# A minibinder on the sheet of an LEA-2 domain

The surface covered by this binder consisted of neighboring β-strands and adjoining loops on a late embryogenesis abundant protein from Pentapetalae, one containing an LEA-2 subgroup domain. The 66-residue minibinder laid its third helix across the sheet and paired its own strand with one of the target's.

Target sequence: MSQVFSKSPEHFLAFIFLIWLTLHPAKPQFALREADIYQLSLSGTHLLNSSIQFTLLSRNPNKKVGIYYDELQAFAAYKGQQITFYSFLPPFYQGHEESNLLTTSLQGTGLPVALSFGYEVEHDQTAGRIVLNLKVNGKLRWKVGTWVSGRYRFNVNCVSVMSFGPNAPTAPLSSNQAAQCSTAV

Starting binder: MIEKYYEMLIKALKKDRKEFQELLTKILKELFKTYSEEEALELYRMVKRYALKNGYDDLKIFVKIR

Modelled complex:
Amino acid sequence: MSQVFSKSPEHFLAFIFLIWLTLHPAKPQFALREADIYQLSLSGTHLLNSSIQFTLLSRNPNKKVGIYYDELQAFAAYKGQQITFYSFLPPFYQGHEESNLLTTSLQGTGLPVALSFGYEVEHDQTAGRIVLNLKVNGKLRWKVGTWVSGRYRFNVNCVSVMSFGPNAPTAPLSSNQAAQCSTAV
Amino acid sequence: MIEKYYEMLIKALKKDRKEFQELLTKILKELFKTYSEEEALELYRMVKRYALKNGYDDLKIFVKIR
Repeated sequence: MSQVFSKSPEHFLAFIFLIWLTLHPAKPQFALREADIYQLSLSGTHLLNSSIQFTLLSRNPNKKVGIYYDELQAFAAYKGQQITFYSFLPPFYQGHEESNLLTTSLQGTGLPVALSFGYEVEHDQTAGRIVLNLKVNGKLRWKVGTWVSGRYRFNVNCVSVMSFGPNAPTAPLSSNQAAQCSTAV
Repeated sequence: MIEKYYEMLIKALKKDRKEFQELLTKILKELFKTYSEEEALELYRMVKRYALKNGYDDLKIFVKIR
């Protein structure tokens, strides 16, 4: 006996499904560890000058899949409006279960912002808190052994809640909270 | 020990930016191995603070830590 039953369509589909489960790469993890505002000031009523640095911890949770990061562009946003130019991180490879500590320095000069921007920032300063988003968009490739995938888009959104000290209204802000970022691939 | 690493980093920053970046990478990797993440980040914050106060450009790190 008895090889008679080995080829039913249901067993083949289960096998394919199990292969897919084991080969589906887990998305990279990003966490925001530091955020610093060095400048956030208006020239006139609506032209923004900004200088902001974010420090990220990136982790590849995959045990058998590496990640080539081919394109990474980052910018900061405040209440849905972009407040820095795009900045590019260099491409890099992240191996199995590896972590990287990354910084991105974001700057904007003369960026047009909504006329309400000054009032909104002033209200946040008075409340002692400001919320910024770090957005990272890019393309990655999965690596399994000698095989390398095509390019996949990925997006990271980190929320930074930053507090003002009572005695430092004009000093650079630092993040008081580490934040886990959302990642979509 | 962290104070010694800080002094080394500041000395390197004043001398050569490339040497500083290599040294920063090396020290941070060692600190992540032997100390908490928070202690390693504190050293980085101290160096950033000095650099900003003394007119050096924003520092960048790209360090494999695990």

All structures here were modeled, so every effect on binding is a prediction rather than a measurement. Each mutant was compared with the incumbent, the best design up to that point.

## The third helix and the adjoining strand

The first mutant was E37M+L52Y+K60N. Binder Glu37 had formed a salt bridge with target Arg33, Leu52 had rested on target Tyr38 and Pro172, and Lys60 had grazed target Thr103. The predicted verdict was a greatly improved binder, which became the incumbent. Met37 lay against target Leu57, Tyr52 added target Ala171, and Asn60 hydrogen-bonded to target Gln53, Thr103 and Ser105. Binder Glu38 took over the salt bridge. Broader packing and new hydrogen bonds may both have helped.

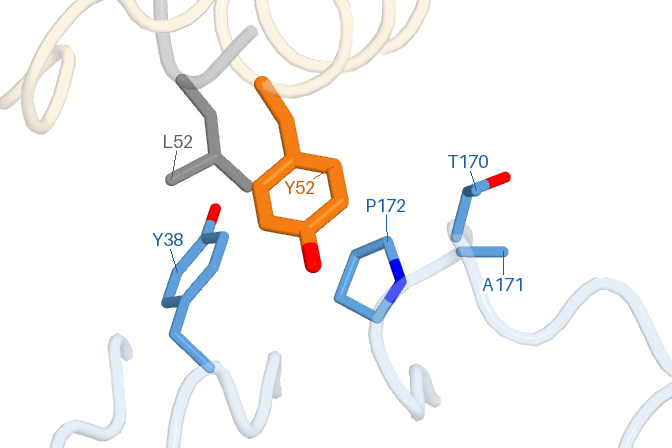
L52Y beside target Tyr38, Ala171 and Pro172, with the old side chain gray, the new one orange and target residues blue. These views use one predicted model apiece and draw its polar contacts as dashes; the discussion ignores those that don't recur across predictions.

N60Q lengthened the amide that had bonded to target Gln53, Thr103 and Ser105. With this swap, the binder was predicted to hold the target less firmly. Gln60 only brushed target Pro90 and Thr103, suggesting that the extra methylene carried the amide out of position.

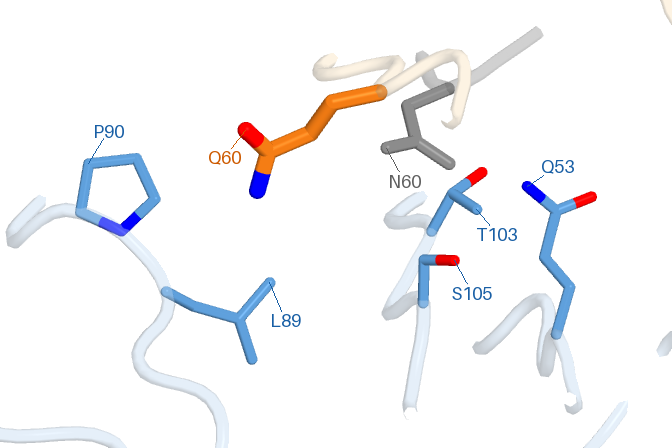
N60Q near target Gln53, Pro90, Thr103 and Ser105.

L41V+K64R changed a leucine lying on target Arg33 and Leu101, and a lysine salt-bridged to target Glu98. For modeled binding, the pair was severely detrimental. The mutant could not be placed reliably on the target, so contacts offered no explanation.

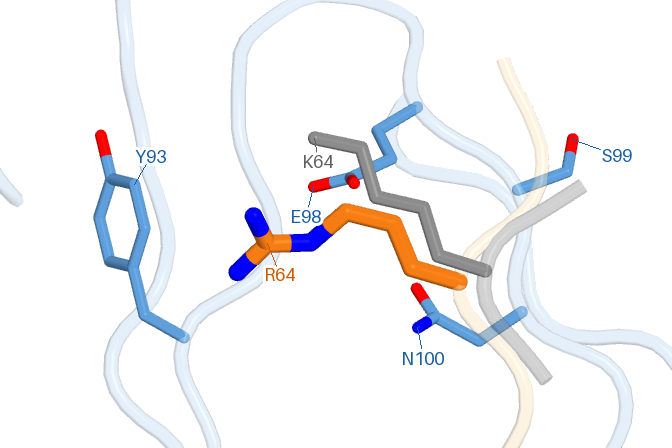
K64R near target Glu98, Ser99 and Asn100.

Y52V+I65Q replaced the ring covering target Tyr38, Ala171 and Pro172, and the isoleucine nestled against target Ser99 and Leu101. These swaps sharply reduced predicted affinity. No dependable complex emerged; the loss of nonpolar surface at either site could have been responsible.

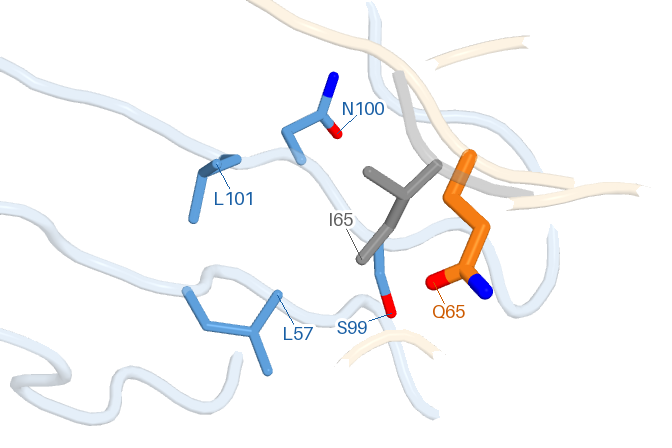
I65Q near target Leu57, Ser99 and Leu101.

## The strand beside target Phe92 and Leu102

F62L+K64Q altered the binder's contact with target Phe92 and Leu102, along with the lysine paired with target Glu98. The computed verdict was an impaired binder. Leu62 kept both partners, while Gln64 made a hydrogen bond in place of the salt bridge, and binder Asn60 rearranged its bonds. Losing the charge was a plausible cause, though neither swap was tested alone.

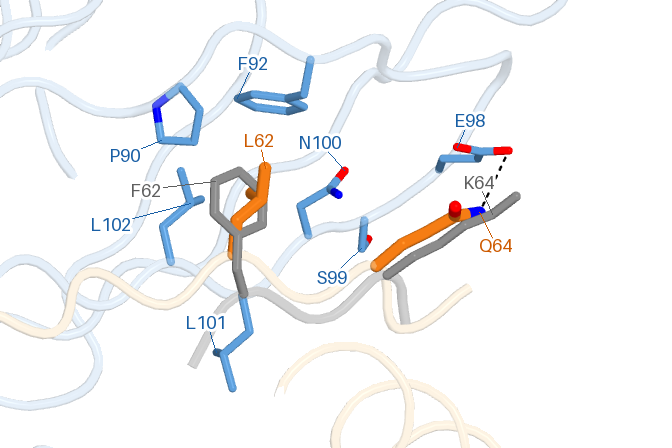
F62L+K64Q near target Phe92, Glu98 and Leu102.

D57N+F62V changed a loop aspartate with no lasting target contact and the same phenylalanine on target Phe92 and Leu102. With these swaps, the binder was expected to hold the target more firmly, and both were carried forward. Val62 additionally reached target Pro90 and Asn100, Asn57 made a backbone hydrogen bond with target Gln107, and binder Leu59 paired its backbone with target Ser105. Valine favors β-strands and may have helped extend the pairing, but the credit could not be divided.

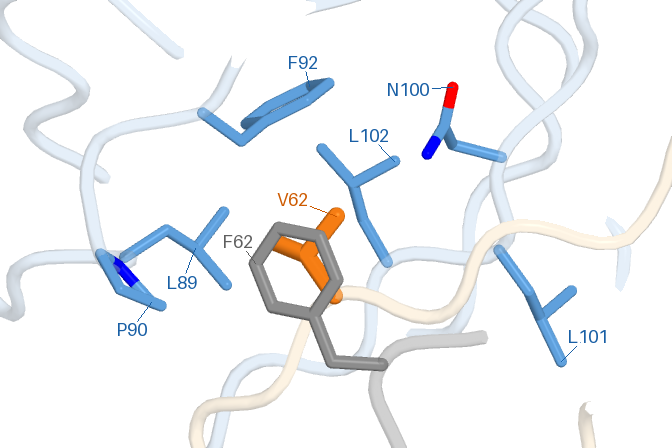
F62V among target Pro90, Phe92, Asn100 and Leu102.

I61K+V62K put lysines in place of that valine and of the isoleucine whose backbone paired with target Thr103. For predicted binding, this was strongly detrimental. The model found no trustworthy binding arrangement. Adjacent positive charges probably suited this largely nonpolar stretch poorly.

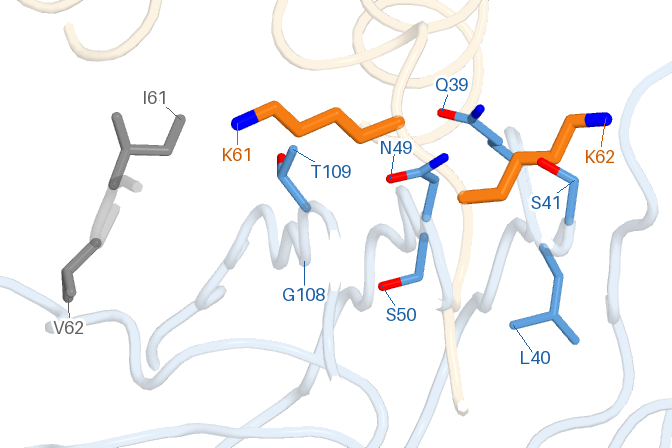
I61K+V62K laid onto the earlier design's pose, with target Gln39, Leu40, Asn49 and Gly108 among the residues drawn.

## The charged face and the ends of the strand

R45K exchanged the arginine salt-bridged to target Glu34 for another cation. The swap was about neutral for predicted affinity, and the incumbent stayed. Lys45 still leaned on target Glu34 and hydrogen-bonded to target Asn176, perhaps offsetting the lost bridge.

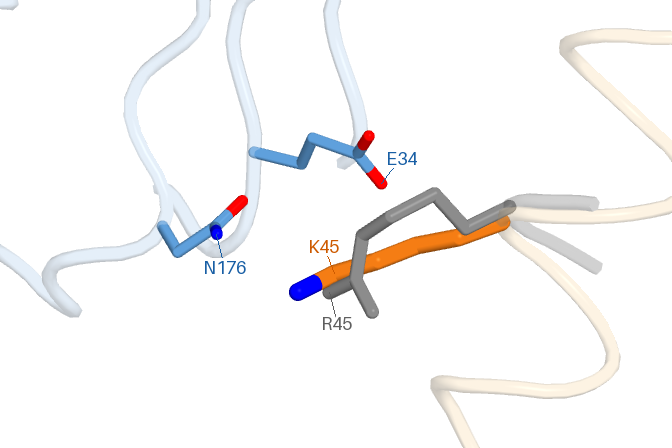
R45K with target Glu34 and Asn176.

L59I moved the side-chain branch in a residue whose backbone bonded to target Ser105. The predicted verdict was a much improved binder, and it became the incumbent. Ile59 kept the same bonds, so its own contacts did not explain the gain. Elsewhere, binder Leu41 regained target Arg33, Tyr44 bonded to target Gln53, and Lys48 traded a bond to target Thr55 for a salt bridge with target Asp36. A β-branched residue may have steadied the strand and thereby reseated the helix.

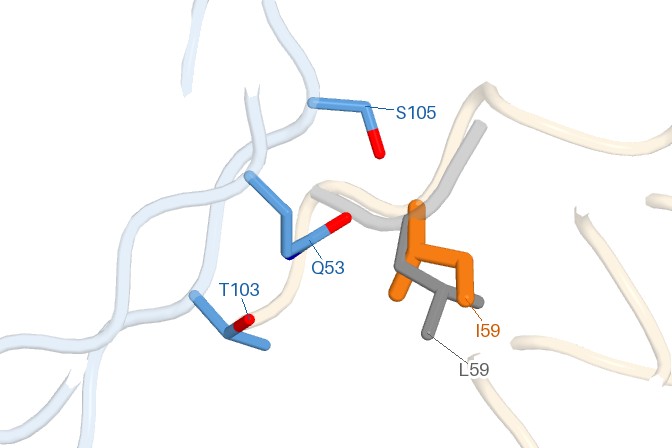
L59I beside target Gln53, Thr103 and Ser105.

Y44E+R66S replaced the tyrosine bonded to target Gln53 and Thr103, and the terminal arginine that skimmed target His96, Glu98 and Ser99. With both swaps, the modeled binder held the target about as firmly, and neither was kept. Glu44 still bonded to target Thr103 but approached the like charge of target Glu34, while Ser66 paired its backbone with target Ser99. Gains and losses may have canceled.

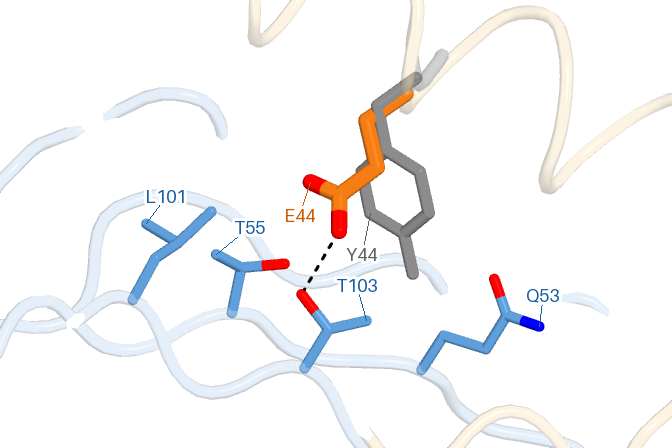
Y44E near target Gln53, Thr55 and Thr103.

I65V trimmed a side chain resting on target Ser99, Asn100 and Leu101. For computed binding, it was essentially neutral, and the incumbent remained. Val65 preserved those contacts and the backbone bond to target Ser99, so the extra carbon seemed dispensable.

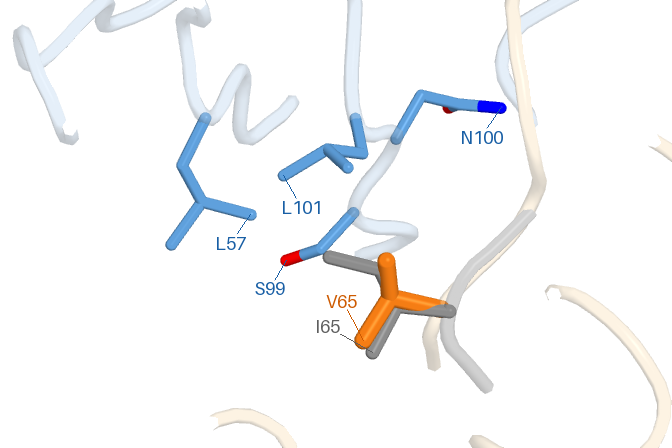
I65V beside target Ser99, Asn100 and Leu101.

I59N placed a polar amide at the position paired with target Ser105. The swap greatly reduced predicted affinity. Asn59 lost the backbone bonds and made only glancing contact with target Thr103 and Ser105. The order of isoleucine, then leucine, then asparagine matched their tendencies to form β-strands, suggesting that this side chain worked by positioning the backbone.

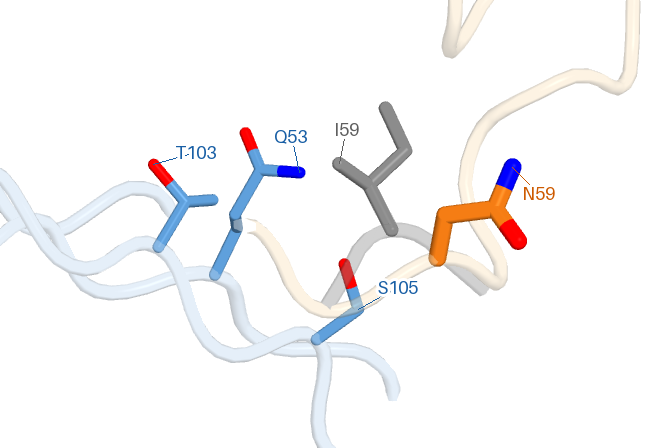
I59N near target Gln53, Thr103 and Ser105.

## The tail and the polar contacts

R66G removed the terminal side chain that hovered by target His96, Glu98 and Ser99. The modeled verdict was a roughly equivalent binder, which was not adopted. Gly66 had no persistent contact, implying that the arginine had contributed little.

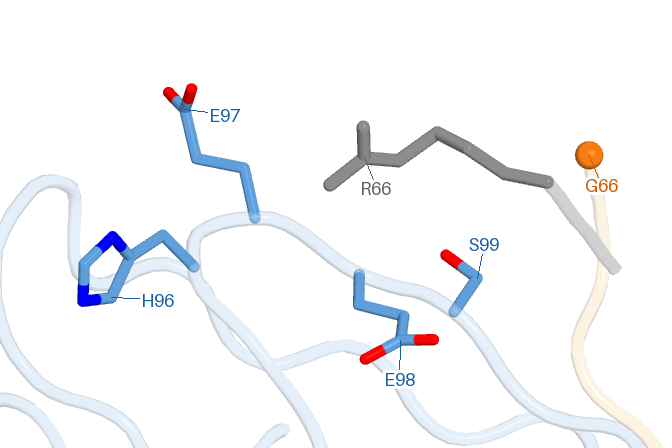
R66G near target His96, Glu98 and Ser99.

R45K+Y56F changed the arginine paired with target Glu34 and a loop tyrosine lacking any regular target partner. With this pair, the binder was predicted to hold the target less firmly. Lys45 now scarcely reached target Glu34, and Phe56 remained unengaged. Because R45K had been neutral earlier, the missing hydroxyl might have mattered within the binder. However, the incumbent had since changed, and this time lysine made no bond to target Asn176.

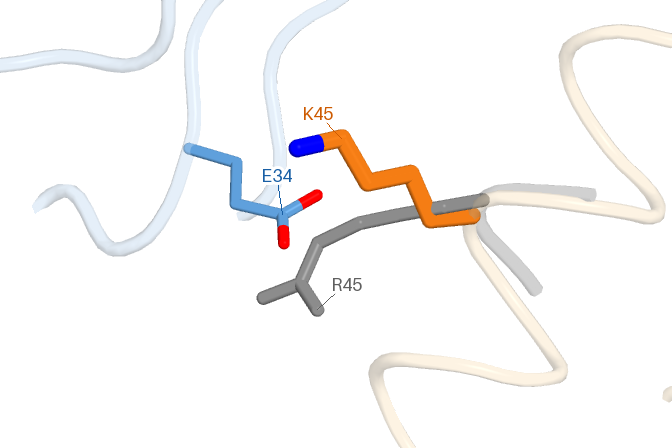
R45K beside target Glu34.

K64N+R66G replaced the lysine salt-bridged to target Glu98 and the loosely placed terminal arginine. For predicted binding, the combination was highly detrimental. Asn64 offered target Glu98 only a hydrogen bond. Since R66G alone had been neutral in this incumbent, K64N was the likely cause, presumably through lost charge and reach.

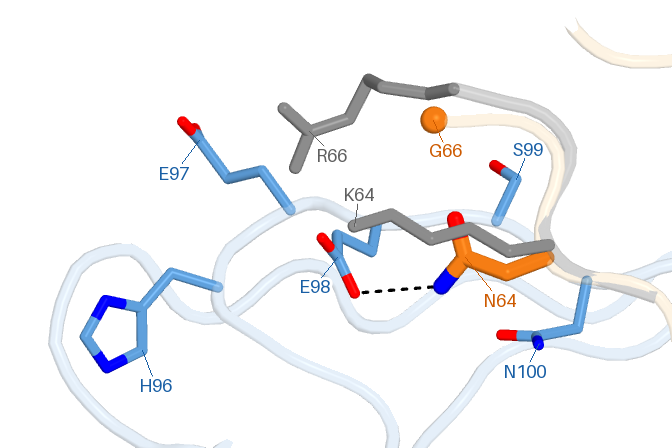
K64N+R66G along target His96 through Asn100.

N60F put an aromatic ring where asparagine now hydrogen-bonded to target Ser87, Thr104 and the backbone of Ser105. The swap steeply reduced computed affinity. Phe60 settled against target Pro90 and Thr104, but that packing apparently could not replace the hydrogen bonds.

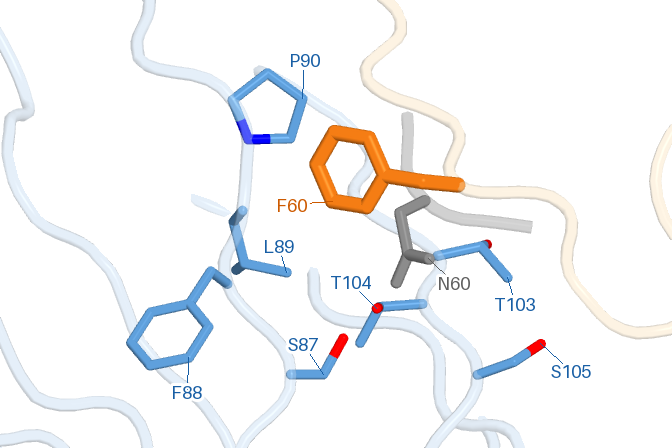
N60F near target Ser87, Pro90, Thr104 and Ser105.

## The whole interface

The best design carried E37M+L52Y+D57N+L59I+K60N+F62V. It was predicted to bind far better than the start, with a confidently modeled interface.

Final binder: MIEKYYEMLIKALKKDRKEFQELLTKILKELFKTYSMEEALELYRMVKRYAYKNGYNDINIVVKIR

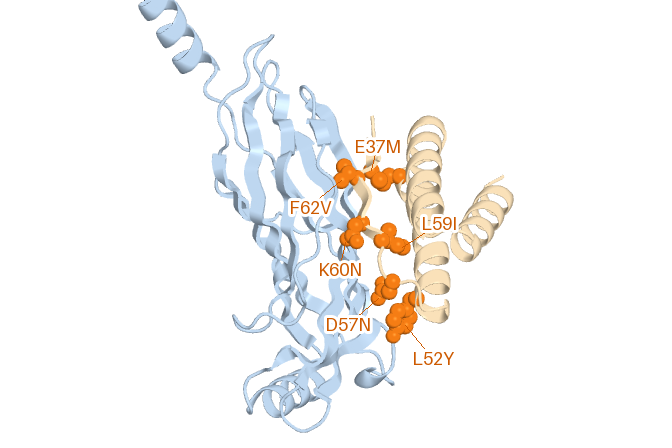
The final complex, with the target pale blue, the binder pale orange and side chains that differ from the start as orange spheres.

The predictions favored backbone pairing of binder positions 59, 61, 63 and 65 with target Ser105, Thr103, Leu101 and Ser99, using nonpolar, β-branched residues. The clearest preferences were isoleucine at 59 and the short amide of asparagine at 60. Valine at 62 suited the patch around target Phe92, and lysine at 64 complemented target Glu98. Position 65 tolerated valine, and 66 needed no side chain.

On the helix, the favored design set Leu41 against target Leu101 and Tyr52 against target Tyr38, with Glu38, Arg45 and Lys48 matching the charges of target Arg33, Glu34 and Asp36. The predictions argued against asparagine at 59 and glutamine or phenylalanine at 60. From combined swaps, they also disfavored lysines at 61 and 62, and neutral amides in place of the charge at 64.